Researcher: How does a binder cover greasy side chains on a helical surface while accommodating the charged groups around them? That is the problem posed by this four helix bundle protein from the PVC group, paired here with a 64-residue minibinder.

Target sequence: MKIHSAKELIVYRKAFELGKLVFELTLRFPREEVYALTSQVRRSSRSVCLNLREAWAKRRYEAHFVSKLTGCDGEVNETDSALDFALVHGYISEEQHKQATQLCCEVGRMLGSMIRDPSPFLIS

Starting binder: DAELENKLYHAFAMDEEDAKDYLSKLGITESESEDAFAIMENFSIDGTGVDRAVAYLLRILRSR

Structure prediction before any mutation:
Amino acid sequence: MKIHSAKELIVYRKAFELGKLVFELTLRFPREEVYALTSQVRRSSRSVCLNLREAWAKRRYEAHFVSKLTGCDGEVNETDSALDFALVHGYISEEQHKQATQLCCEVGRMLGSMIRDPSPFLIS
Amino acid sequence: DAELENKLYHAFAMDEEDAKDYLSKLGITESESEDAFAIMENFSIDGTGVDRAVAYLLRILRSR
């Protein structure tokens, strides 16, 4: 198998799309949220990609790989919950919320498959 | 079943070249893989592209 950058992974590209969408949605958040919900959801959504890169670097060690992937899953779930607050507070529409949370779920399913059976991704 | 669905999501955790190879071992042709990637791209804007691509491939495998 040829060694590839984690940036070429479909799961990475989808997680990057999530980070871009969250940035776009948060541009409309009120100034009161700059150091609260805006900052928190931007950080969590971007951390999915960042933690994926760290996981990829640790693929030689199954436990470390899975540990970082569960971190990615946690950040996706944090992003999902932050988007629920954004909806309840009226910062995003129901359509925007549906789009963003469907992407969260989609990324989560890809991460879940990797966590459930990491062996195809490991290097010895 | 859930195991097959998990394997299909595995493919979408890889890059496209490795995904095509992985899917071929499951009996998915290169043409069917390319169709699945097209579905993924066409529905990316609503956040369901991968889920729809997996559903397409799952339907193909169940029909055999």

Modeller: The structures and binding effects here are all computed predictions, not measurements. Each mutation is in the binder and is made on the running best, initially the starting design.

Researcher: Would the Y9S+T48A variant be expected to lose grip on the target?

Modeller: Yes, its predicted grip loosens greatly. Y9 in binder helix 1 originally rests against target R109, and T48 in helix 4 against target Q102. Smaller side chains may give up that packing, but no reliable complex emerges, and neither mutation can be blamed alone.

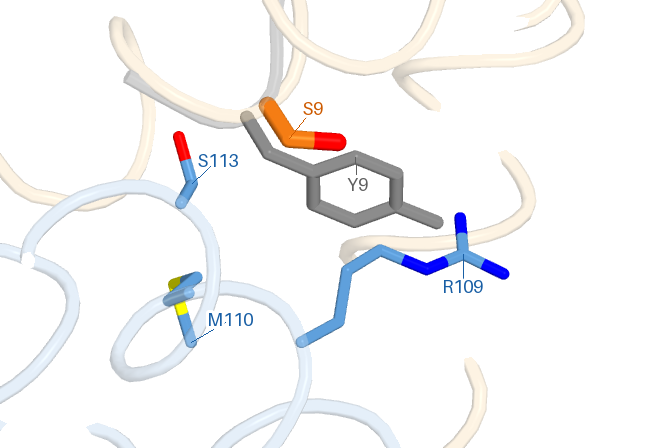
Y9S near target R109, M110 and S113, with the old side chain gray, the new one orange and target residues blue. These views use one predicted model apiece and draw its polar contacts as dashes; the description keeps to bonds found in a majority of the models.

Researcher: Where does T48N land relative to the running best?

Modeller: Above it in the prediction, so it is kept. Asparagine still packs against target Q102, while binder M40 gains contact with target I10 and binder G47 forms a backbone hydrogen bond with target L103. The benefit may come from better seating of the surrounding structure.

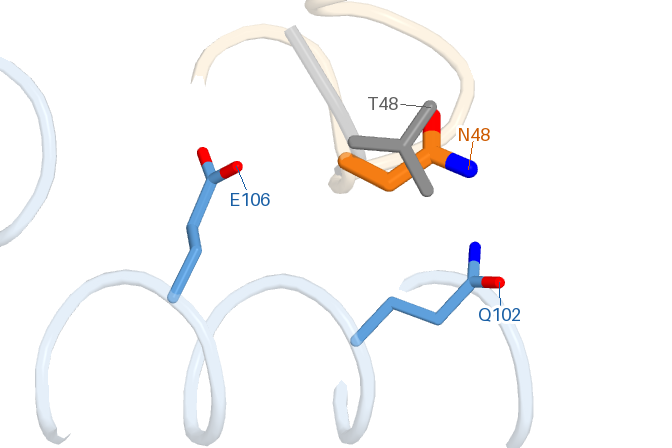
T48N beside target Q102 and E106.

Researcher: Is predicted binding preserved, improved or reduced following N48D?

Modeller: Preserved, and N48 stays. Aspartate has nearly the same shape and meets target Q102 too, so the amide itself seems unnecessary.

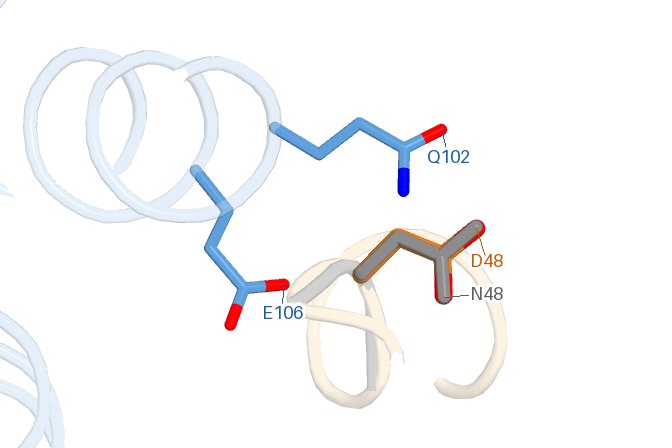
N48D beside target Q102 and E106.

Researcher: Is N48K expected to bind less well than the running best?

Modeller: Yes, far less well in the model. Lysine still touches target Q102, but the backbone of binder D46 loses its hydrogen bond to that residue. A long, positive side chain may unsettle this stretch.

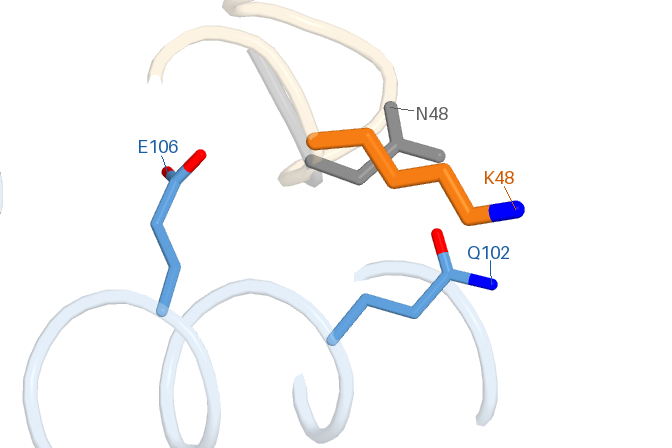
N48K beside target Q102 and E106.

Researcher: Is D15T predicted to bind more tightly than the running best?

Modeller: Yes, modelled binding is tighter, and it carries forward. In the loop after helix 1, aspartate hydrogen-bonds to target H4 but sits near the negative target E8. Threonine packs against target H4, E8 and L9, probably relieving the repulsion.

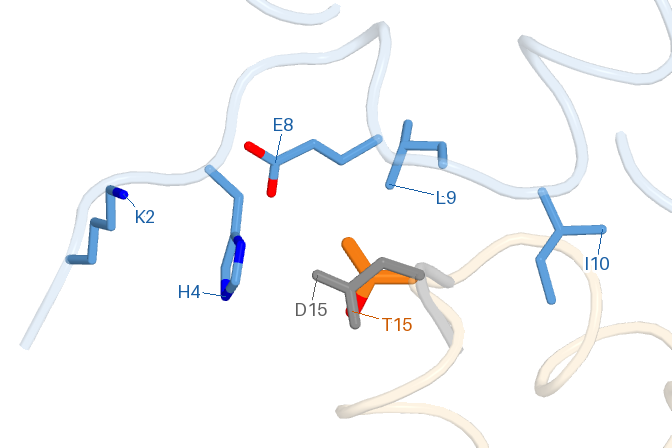
D15T among target H4, E8 and L9.

Researcher: Explain briefly how H10L+E16L changes binding.

Modeller: It boosts predicted binding, and both mutations are kept. In helix 1, L10 gives up histidine's hydrogen bond to target D117 and contact with P120, but reaches target M114 while staying against F121, nonpolar partners that suit leucine. In helix 2, L16 still touches target I10, without glutamate's salt bridge to R13. Binder F12 and A13 lose some contacts, and neither mutation can take sole credit for the net gain.

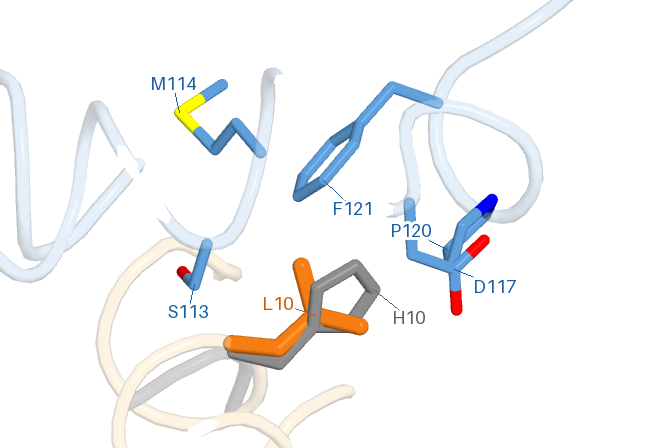
H10L near target S113, M114, D117 and F121.

Researcher: Would L16M+D18T loosen the modelled grip?

Modeller: No, it stays about the same, and neither is adopted. Methionine covers target I10 as leucine does. Also in helix 2, D18 only grazes target K2, and threonine finds no lasting partner.

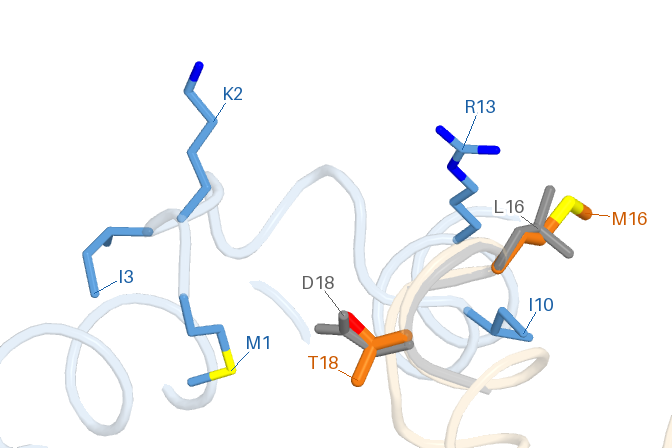
L16M+D18T near target K2, I10 and R13.

Researcher: Where does A13E land against the running best?

Modeller: Far below it, with no dependable complex predicted. This helix 1 alanine nestles against target V11 and M114. Glutamate likely brings too much bulk, along with a charge that is costly to bury.

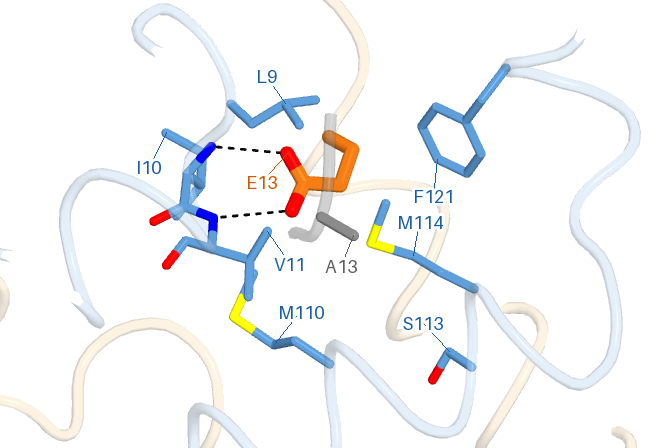
A13E among target V11, M110, M114 and F121.

Researcher: Does T15S+L16E preserve, improve or reduce binding?

Modeller: Predicted binding is preserved, and the running best stands. Serine keeps contact with target E8 but loses L9, while glutamate still lies against target I10. Restoring E16 at no evident cost hints that H10L mattered more in the earlier pair, though this is not a clean test.

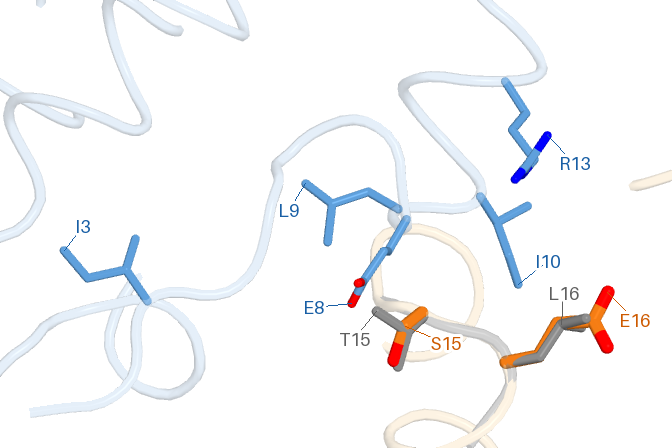
T15S+L16E near target E8, L9, I10 and R13.

Researcher: Is T15S+I45E expected to bind more tightly?

Modeller: No, computed binding is essentially unchanged, so it is set aside. Serine again touches target E8 without L9. Position 45 in helix 3 hydrogen-bonds to target Q99 through its backbone, which glutamate supplies just as well.

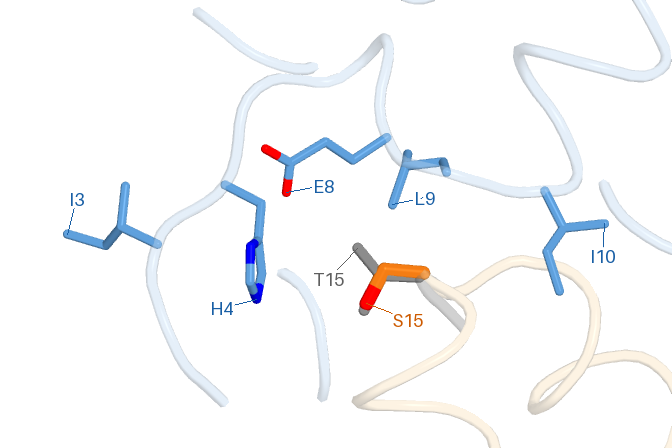
T15S near target H4, E8 and L9.

Researcher: How does A13Y+D18Y change binding?

Modeller: It sharply erodes predicted binding, leaving no trustworthy bound arrangement. Tyrosine may not fit where A13 meets target V11 and M114, echoing A13E. D18 only brushes target K2, but its replacement could contribute too.

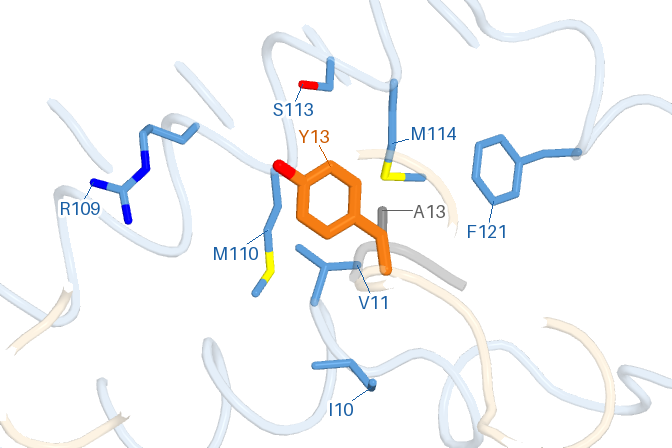
A13Y among target V11, M110, M114 and F121.

Researcher: If F12V+V50R were made, would it lose grip?

Modeller: Yes, the predicted grip loosens drastically, and the binder cannot be placed with confidence. In the running best, F12 in helix 1 and V50 in helix 4 converge on target M110, with V50 also against target K14 and E106. Shrinking one while enlarging and charging the other plausibly disrupts this shared packing.

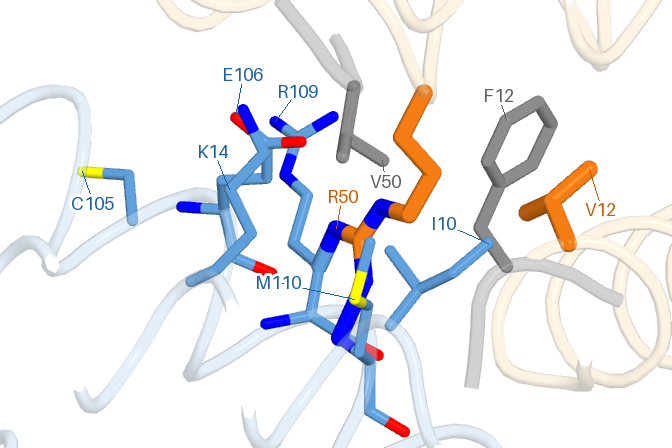
F12V+V50R around target K14, E106 and M110.

Researcher: Where does G47W land relative to the running best?

Modeller: Below it in the prediction. Tryptophan reaches target L21, Q99 and L103, but the loop glycine's backbone hydrogen bond with L103 disappears. Binder I45 also loses its bond to target Q99, and binder F12 and M40 leave target M110 and K14, respectively. The added bulk seems to displace the binder.

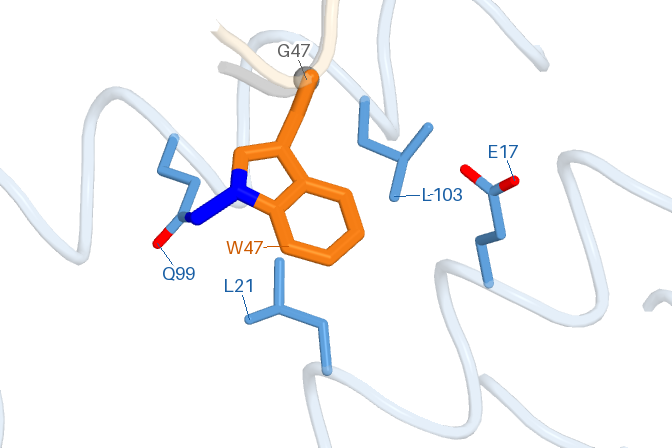
G47W near target L21, Q99 and L103.

Researcher: Is binding preserved, improved or reduced following F12E+V50N?

Modeller: Greatly reduced, the model predicts. Both new residues still touch target M110, and N50 adds a hydrogen bond to target K14. However, binder M40 loses K14, and binder D46 loses its bond to target Q102. Polar groups probably pay to shed water against methionine, though the two mutations' effects cannot be separated.

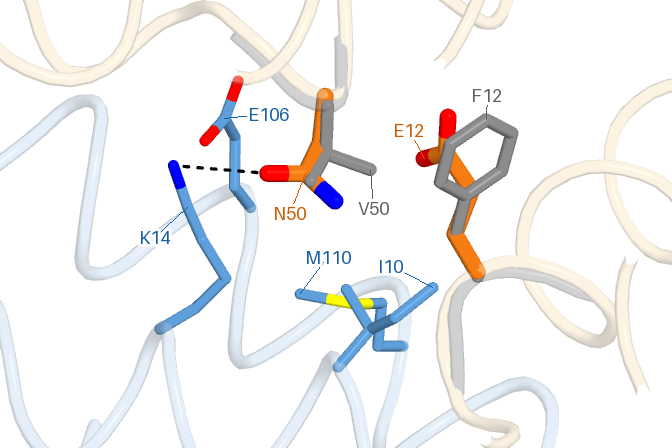
F12E+V50N around target K14, E106 and M110.

Researcher: Does N6D+F43N bind less well in the prediction?

Modeller: No, about as well, and it is not retained. Position 6 in helix 1 stays against target S113 and trades a hydrogen bond with target R116 for a salt bridge, apparently an even exchange. Position 43 in helix 3 has no persistent target contact either way.

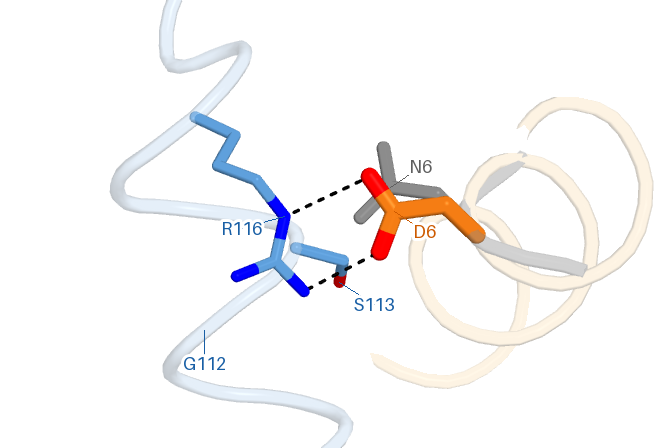
N6D near target S113 and R116.

Researcher: Is D46K predicted to bind more tightly?

Modeller: No, there is essentially no change, so D46 remains. This helix 3 residue bonds to target Q102 through its backbone, which may explain why reversing its charge matters so little.

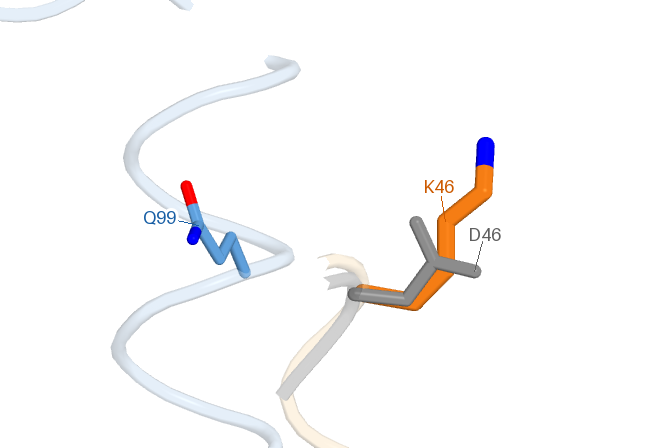
D46K near target Q99.

Researcher: How does T15N change binding?

Modeller: It leaves predicted binding as is, and T15 stays. Like serine, asparagine touches target E8 but not L9. That suggests threonine's earlier advantage lies mainly in removing the negative charge.

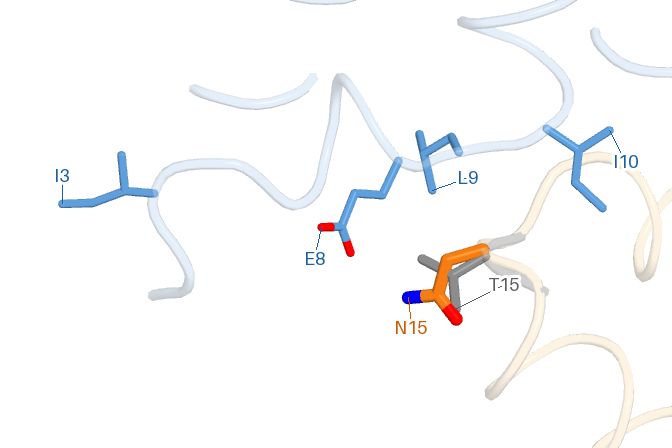
T15N near target E8, L9 and I10.

Researcher: Would D51E be expected to lose grip?

Modeller: No, the modelled grip holds about level, and D51 is retained. In helix 4, glutamate keeps the backbone bond to target E106, but loses both the packing and the close like charge there, plus the salt bridge to target R109. Binder E5 and Y9 form polar contacts with R109 instead, while binder N6 loses packing against target S113. These changes may cancel out.

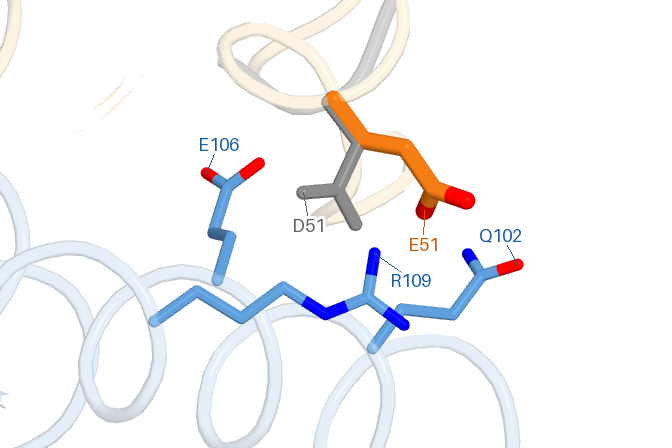
D51E near target Q102, E106 and R109.

Researcher: Which design is best overall?

Modeller: The one carrying H10L+D15T+E16L+T48N. It is predicted to bind far better than the start, with a confidently modelled interface.

Final binder: DAELENKLYLAFAMTLEDAKDYLSKLGITESESEDAFAIMENFSIDGNGVDRAVAYLLRILRSR

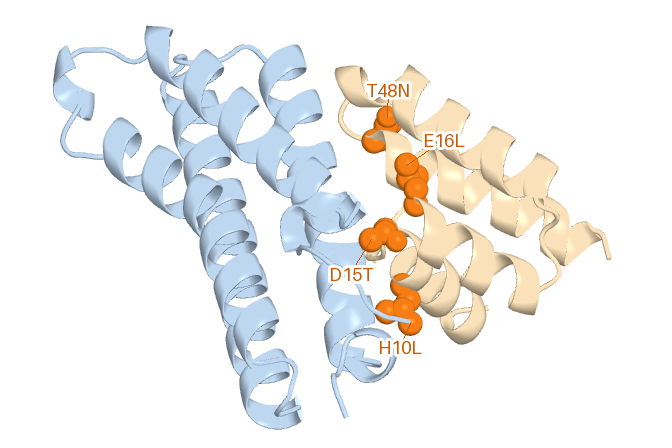
The final complex, with the target pale blue, the binder pale orange and side chains changed from the start as orange spheres.

Researcher: What does this target want from a binder?

Modeller: The predictions favor a nonpolar center: binder L10 against target M114 and F121, a small A13 against target V11 and M114, and hydrophobic F12 and V50 around target M110. Much of that evidence comes from paired mutations. Beside target E8, they favor a neutral polar residue at binder position 15, and beside target Q102, asparagine or aspartate at 48.

Backbone hydrogen bonds support the rest, from binder M14 to target I10 and from the turn around binder G47 to target Q99, Q102, L103 and E106. Binder positions 6, 16, 43, 45, 46 and 51 tolerate the replacements tried. The predictions argue against bulk at 13 or 47, lysine at 48, and making 12 and 50 polar together. An added contact is worth little if it unseats those already in place.